Editing a nanobody against a Thermoprotei nucleotidyltransferase domain-containing protein

Target sequence: MYSAFKYYSKPKGEVVSKLEKALRHEKNILLAIVFGSFVEFNKYRDIDLAVYTLRKDLGYLAKLSAKLELELGIPVDVVPIDEAPVTLRYKILTKGTVILERAEGIFEALLSQTLDELYILEHS

Starting nanobody: EVQLVESGGGLVQAGGSLRLFCAASGFTFGNNLAAWLRQAPGKRREWVALILHNGRLLYADSVKDRFTISRDNAKNTVSLQMNSLKPEDTAIYFCAREIRDPRFLWGQGTQVTVSS

Here is the predicted structure of the unmutated complex.
Amino acid sequence: MYSAFKYYSKPKGEVVSKLEKALRHEKNILLAIVFGSFVEFNKYRDIDLAVYTLRKDLGYLAKLSAKLELELGIPVDVVPIDEAPVTLRYKILTKGTVILERAEGIFEALLSQTLDELYILEHS
Amino acid sequence: EVQLVESGGGLVQAGGSLRLFCAASGFTFGNNLAAWLRQAPGKRREWVALILHNGRLLYADSVKDRFTISRDNAKNTVSLQMNSLKPEDTAIYFCAREIRDPRFLWGQGTQVTVSS
């Protein structure tokens, strides 16, 4: 058995622009970062979107994911940054592309916290 | 074996300057993430300055406009220029560099002491 995959290669600038416009209306989202294959490769199967939000319930995030997929025509996986495992948080914050930031200091605080956690894990 | 060695620490008067160096040996990491952190007595470790993979520079608010992080790939070093030093900058300064996401190599630290 093997998985069948669909890859997308729509211009990333166009996708980022559409994504930012859709997220502009989501006032609960304070920080949004695209990461994963969309950022790292020329072809991608989905858009991994990390968010820092005022509203963290799974219903909200699931509806957001579905809405974005409908608008973009590409699957969008929404991840709450502050609930992600430390290794994923590190990847998102250091290798992702920030597409929305509503308040200064949030990105820096999340990254500082993540680095502190990584240090503790490596020295415990 | 990859190793980080910090240097350039010491005693300096308030208002003075120091330049810290972080030399990597064993391998060249190119554009891997590099960071300076510090830990003052009785305080938790805090990041001070970072260079991200895409070249973005980030600084803690307490050091903005006074500290500059830079990278010299030819010498395989990262440095921290510290100007207008204050007594509250007194700390052990640590270099950290990503070797493999999310793994870091951490230095042993270099003491910076800023006297009044």
């Amino acid at each position: 058995m093997y998985s069948a995959f669909k890859y997308y290669s729509k211009p990333k600038g166009e996708v980022v622009s559409k994504l930012e416009k859709a997220l502009r209306h989501e006032k609960n989202i304070l920080l949004a970062i695209v990461f994963g294959s969309f950022v790292e490769f020329n072809k991608y199967r989905d858009i991994d979107l990390a968010v820092y939000t005022l509203r963290k319930d799974l219903g909200y995030l699931a509806k957001l994911s579905a809405k974005l997929e409908l608008e973009l025509g590409i699957p969008v996986d929404v991840v709450p940054i502050d609930e992600a495992p430390v290794t994923l948080r590190y990847k998102i914050l250091t290798k992702g592309t920030v597409i929305l930031e509503r308040a200064e200091g949030i990105f820096e605080a999340l990254l500082s916290q993540t680095l502190d956690e990584l240090y503790i894990l490596e020295h415990s | 074996e990859v190793q980080l060695v910090e240097s350039g620490g010491g005693l300096v008067q308030a208002g003075g300057s120091l330049r810290l160096f972080c030399a990597a040996s064993g391998f060249t990491f190119g554009n891997n993430l590099a960071a300076w952190l510090r830990q003052a007595p009785g305080k938790r470790r805090e990041w001070v300055a970072l260079i991200l993979h895409n070249g973005r520079l980030l600084y803690a608010d307490s050091v903005k406009d006074r500290f500059t992080i830079s990278r010299d790939n030819a010498k395989n070093t990262v440095s921290l220029q510290m100007n207008s030093l204050k007594p509250e900058d007194t700390a052990i300064y640590f270099c950290a560099r990503e070797i493999r996401d999310p793994r870091f190599l951490w230095g042993q630290g270099t003491q910076v002491t800023v006297s009044s």

The site on this nucleotidyltransferase domain-containing protein was mostly helical, running from T87 to K95 and from F107 to E122, with G96, V98 and E101 in between. The nanobody met it with its CDR loops and part of its framework. Numbering is sequential along each chain and follows no antibody scheme. All structures and binding effects were predicted from modelled interfaces, and none was measured. Each trial was built on the best design so far, called the reference, and compared with it.

Trial 1 made E98Y and D101L in CDR3, and the complex was predicted to be far less stable. Both acids had lain against target Y90 and formed salt bridges with target K95, and E98 had also hydrogen-bonded to Y90. The variant had no reliable pose. Leaving the lysine without a counter-charge was a plausible cause, though the two edits could not be separated.

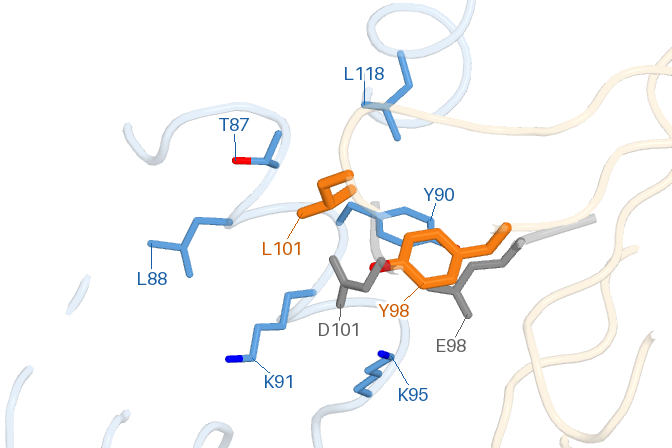
E98Y and D101L laid onto the earlier pose near target Y90 and K95, with old side chains gray, new ones orange and target residues blue. Only one of the repeated predictions is pictured each time, with dashes for its possible hydrogen bonds; a bond that most other predictions lack is treated as absent in the text.

Trial 2 was T28N in CDR1, and the short version was likely better binding. Neither side chain held a steady contact with the target. Elsewhere, binder I99 came to rest on target L115 and binder R100 on target T87, so any benefit was presumably indirect. T28N entered the reference.

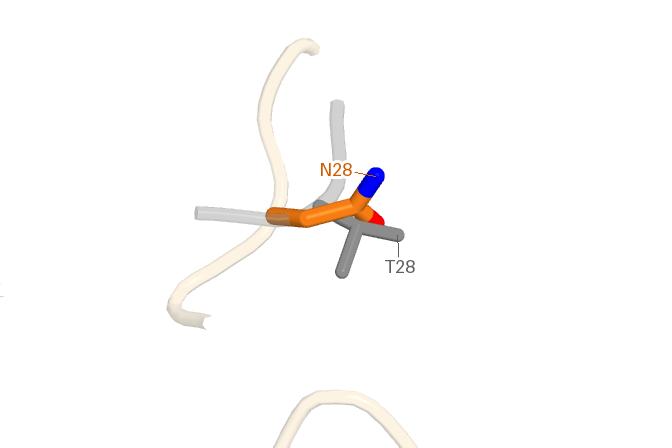
T28N, with the old binder laid onto the new pose and no target residue close enough to draw.

For trial 3, H53F in CDR2, binding was expected to be far weaker than the reference's. The histidine had sat against target T94 and K95 and hydrogen-bonded to the backbone of T94 and G96. Phenylalanine is larger and has no polar ring atoms, so it may have fitted this helix end poorly. No dependable pose emerged.

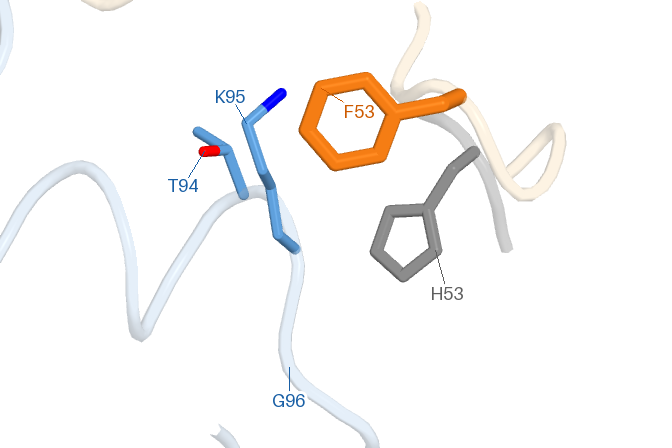
H53F beside target T94, K95 and G96.

Following L58E in CDR2, trial 4 gave a much less stable modelled complex. The leucine had touched target E108 and L111, whereas the variant could not be placed with confidence. A carboxylate beside another acid and a hydrophobic side chain was probably a poor match for both.

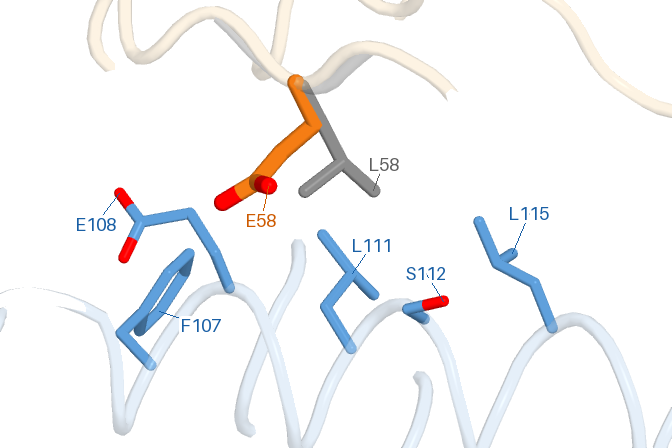
L58E laid onto the earlier pose near target F107, E108 and L111.

Trial 5, L50Y in CDR2, came out as likely much worse binding. L50 had made a hydrophobic contact with target L115, and the tyrosine variant found no convincing pose. The longer, more rigid side chain may have lacked room against the helix.

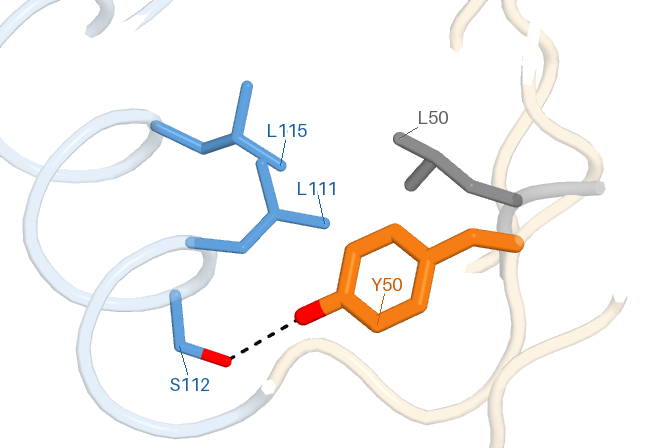
L50Y facing target L111, S112 and L115.

Trial 6 combined R100S and F104L in CDR3, and binding was expected to be stronger than the reference's. R100 had lain along target T87, Y90 and L118, while the serine made no lasting contact. F104 had by then no steady partner, and the leucine grazed target Y90, L115 and E122.

The pose also shifted. Framework R45 gained a hydrogen bond and packing with target Y119, and binder L58 reached target F107. Binder L52 left target L111, and binder H53 lost its packing with target T94 and its bond to the G96 backbone. The smaller side chains may have let the nanobody settle differently, but neither edit could be credited alone. Both were carried forward.

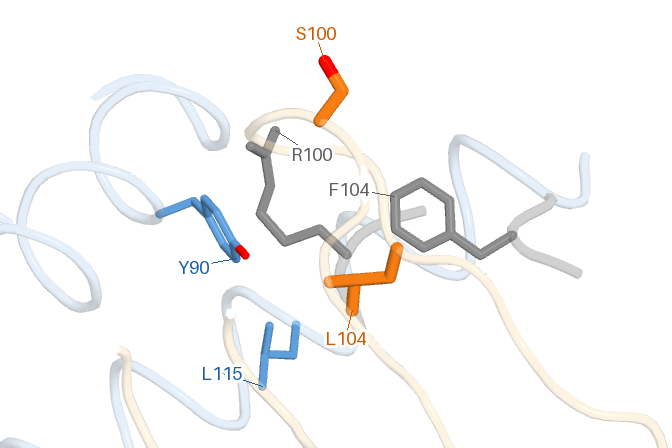
R100S and F104L near target Y90 and L115, with the old binder laid onto the new pose.

After L33T in CDR1, the complex in trial 7 was predicted to be far less stable. The leucine had rested on target T94, and the variant yielded no trustworthy pose. Threonine offers less reach and less hydrophobic surface, which may have mattered in this particular reference.

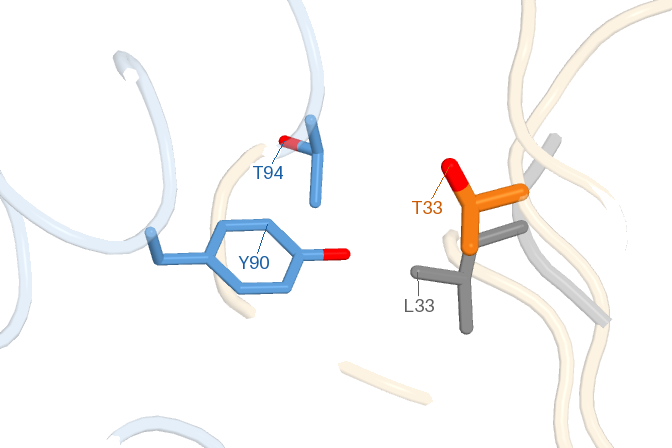
L33T near target Y90 and T94.

Trial 8 was L33R, and the forecast was much worse binding. The leucine's contact with target T94 gave way to a model with no well-defined placement. A long, positive side chain may have been hard to accommodate so close to target K95.

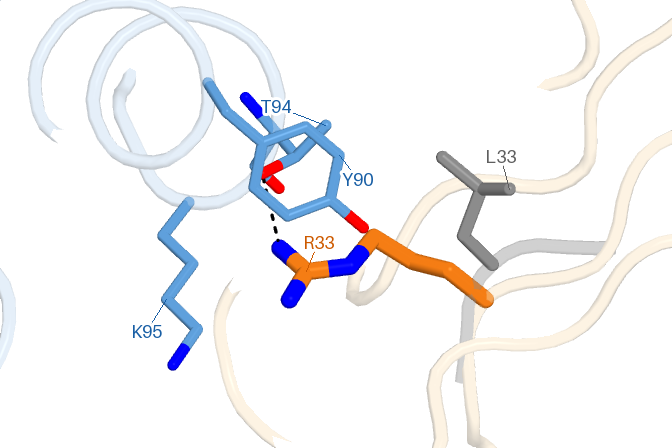
L33R near target Y90, T94 and K95.

For trial 9, P102A with R103I in CDR3, binding was expected to be weaker. The alanine kept the proline's contacts with target T87 and Y90 but fell short of L118. The isoleucine lost the arginine's faint contact with target E122, and binder D101 slipped off Y90. New hydrogen bonds from framework W47 to target S112 and framework W106 to E122 did not compensate. A looser CDR3 fit seemed plausible, with either edit possibly responsible.

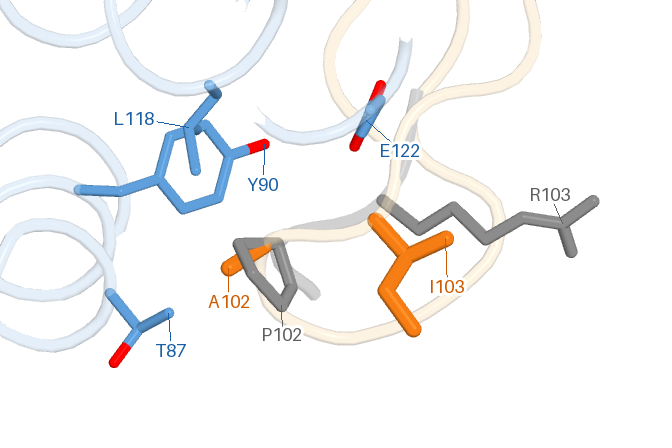
P102A and R103I with target T87, Y90, L118 and E122.

Following R103G and L104V in CDR3, trial 10 gave a far less stable predicted complex. R103 had only brushed target E122, and L104 had been in light contact with target Y90, L115 and E122. The variant had no reliable pose. Such small contacts hardly explained the drop, though glycine's flexibility or valine's branching near the backbone could have altered the loop.

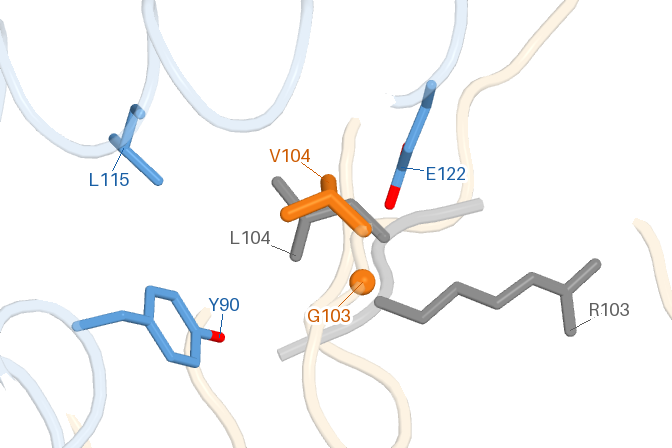
R103G and L104V near target Y90, L115 and E122.

Trial 11 was H53P in CDR2, and the short version was likely better binding. The histidine by now touched only target K95, while proline fitted against both T94 and K95. Its side chain cannot hydrogen-bond, so the earlier failure of phenylalanine looked more like a matter of size or shape than of lost polarity. Proline may also have stiffened the loop. H53P joined the reference.

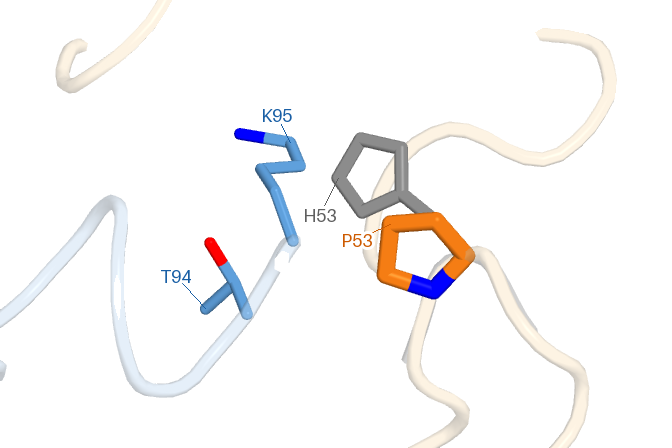
H53P beside target T94 and K95.

For trial 12, L58F in CDR2, predicted binding was on par with the reference's. The leucine had touched target F107 and E108, and the phenylalanine kept only E108. Binder L33, L50 and L52 gained contacts with target Y90, L115 and T94 respectively, while binder P53 left T94. The changes appeared to cancel, suggesting that this position accepted a larger hydrophobe more readily than an acid. The reference kept L58.

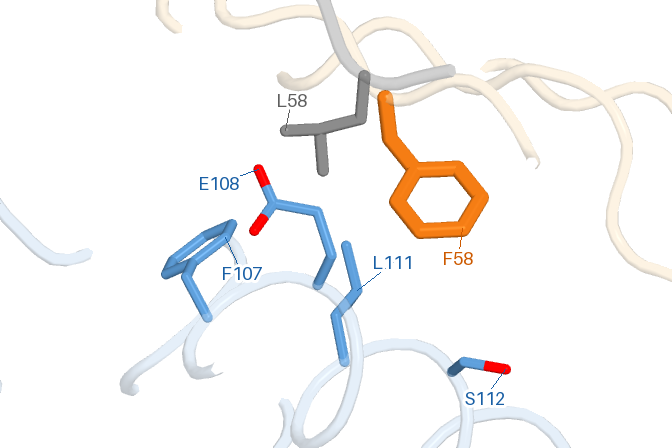
L58F near target F107, E108, L111 and S112.

With D101Q in CDR3, the complex in trial 13 was modelled as less stable. Glutamine stayed against target Y90 and reached target K91, but the salt bridge to K95 was gone. This single edit suggested that the negative charge was worth more than the added neutral contact.

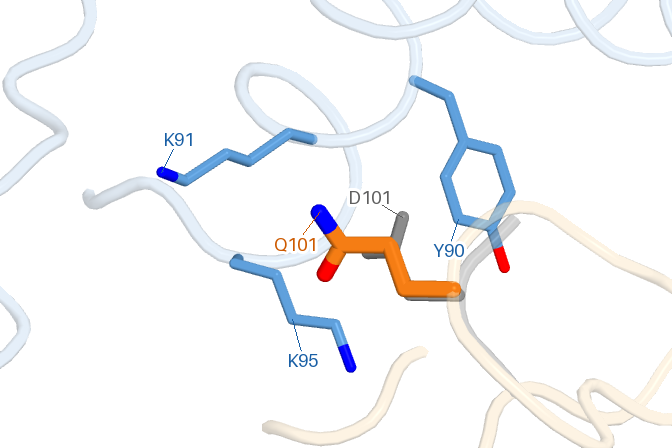
D101Q with target Y90, K91 and K95.

Trial 14, P102F in CDR3, pointed to much worse binding in the prediction. Phenylalanine met the same target residues as proline, T87, Y90 and L118, but binder D101 lost its contact with Y90. That also happened in the variant carrying alanine here, so proline may have held the loop in a shape that positioned its neighbor.

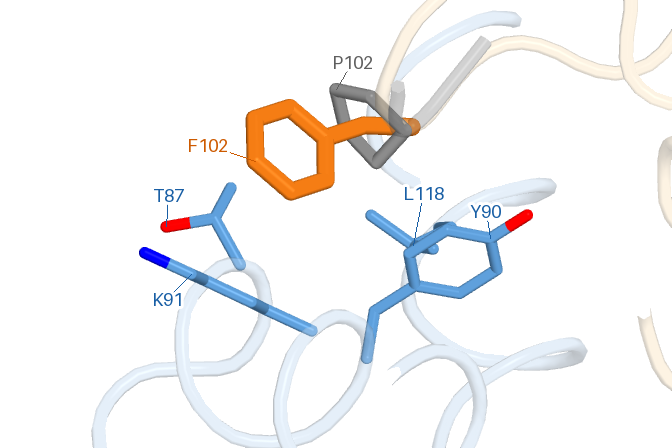
P102F among target T87, Y90, K91 and L118.

For trial 15, L104Y in CDR3, binding was expected to be far weaker. The leucine's light contacts with target Y90, L115 and E122 were exchanged for a hydrogen bond to Y90, and binder P53 lost touch with target K95. The bulky ring may have disturbed the seating of the nanobody by more than the new bond could repay.

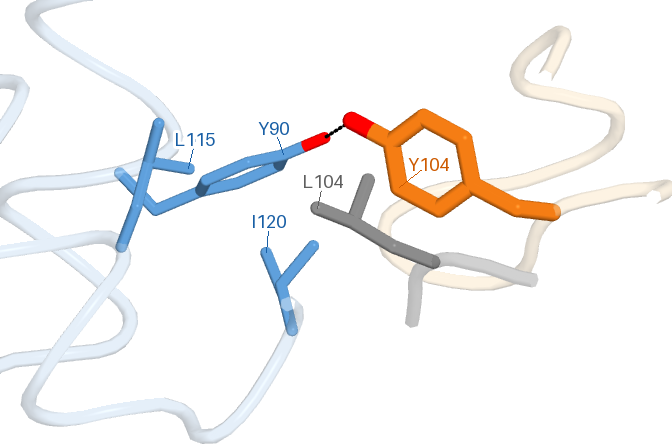
L104Y near target Y90, L115 and I120.

Following R56K in CDR2, trial 16 gave a much less stable computed complex. The arginine had formed a salt bridge with target E101 and lain against target F107. Lysine lost the bridge and only skimmed F107, although binder L52 picked up target T94. Since the charge was unchanged, arginine's reach and flat guanidinium group were probably what suited this pairing of an acid and an aromatic ring.

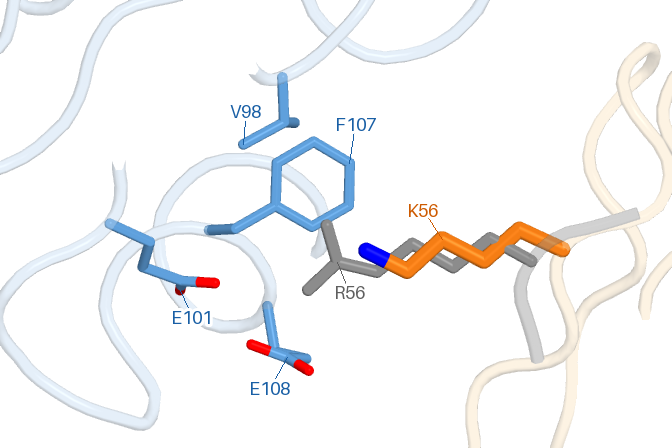
R56K with target V98, E101, F107 and E108.

Trial 17 paired L33T in CDR1 with R103K in CDR3, and the short version was likely no change in binding. Threonine grazed target Y90 and T94 as leucine had, and lysine kept a faint contact with target E122. Binder L50, L52 and L58 gained target L115, T94 and L111 respectively, while binder P53 lost T94. L33T had fared far worse in trial 7, so its cost seemed to depend on context, whether P53, K103 or both. Neither edit was kept.

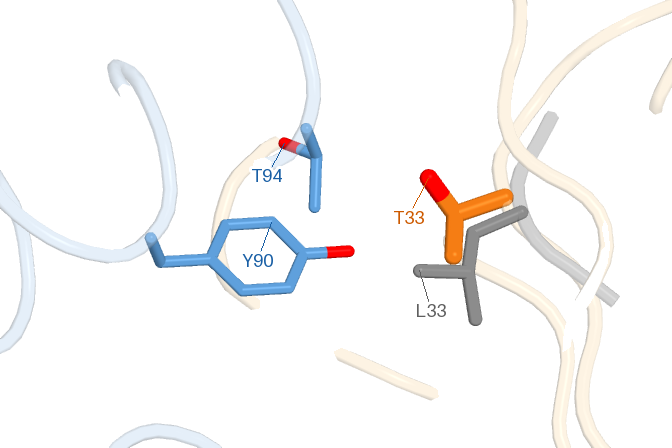
L33T beside target Y90 and T94.

For trial 18, S100R in CDR3, binding was expected to be far weaker than the reference's. Neither residue held a steady contact with the target, so the contacts left the result unexplained. The reversal did show that the predictions preferred serine in this background, perhaps through loop shape or charge.

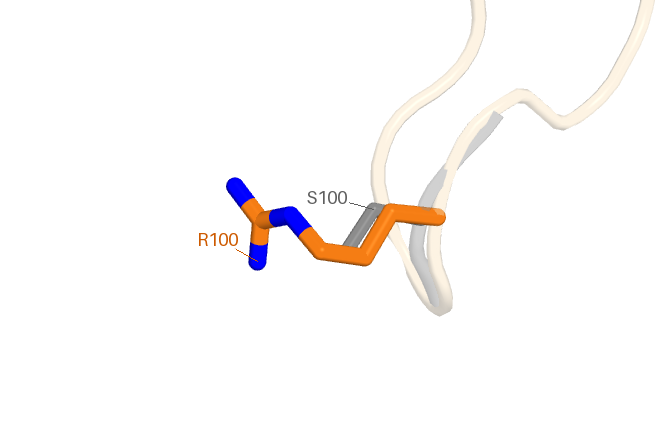
S100R, with no target residue close enough to draw.

The best design carried T28N, H53P, R100S and F104L. It had a confidently modelled interface and was predicted to bind far better than the start.

Final nanobody: EVQLVESGGGLVQAGGSLRLFCAASGFNFGNNLAAWLRQAPGKRREWVALILPNGRLLYADSVKDRFTISRDNAKNTVSLQMNSLKPEDTAIYFCAREISDPRLLWGQGTQVTVSS

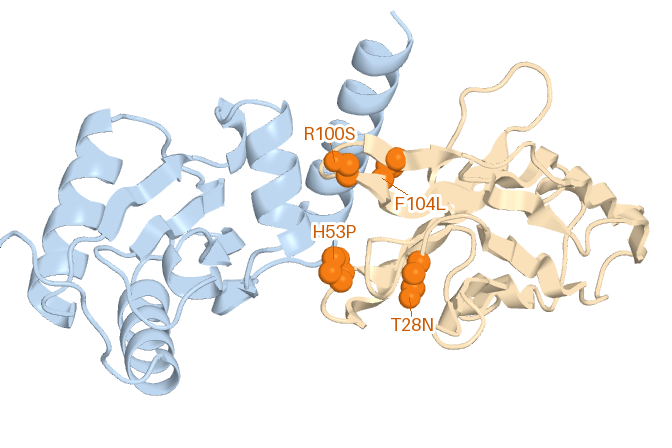
The final complex, with the target pale blue, the binder pale orange and the side chains that differ from the start as orange spheres.

Against this target, the predictions favored acids at binder 98 and 101, pairing with target K95 and lying against Y90, although only 101 was tested alone. They favored proline at binder 102 against target T87, Y90 and L118, a compact proline at 53 against T94 and K95, and arginine at 56 spanning target E101 and F107. Hydrophobic L52 and L58 of the binder covered target F107. Framework R45 and W106 met target Y119 and W47 met S112, but none of these three was varied. Away from the main contacts, the predictions preferred N28, S100 and a medium-sized leucine at 104.

They disfavored larger aromatics at binder 50, 53, 102 and 104, an acid at 58, arginine at 33 or 100, lysine at 56, and any loss of the charges facing target K95.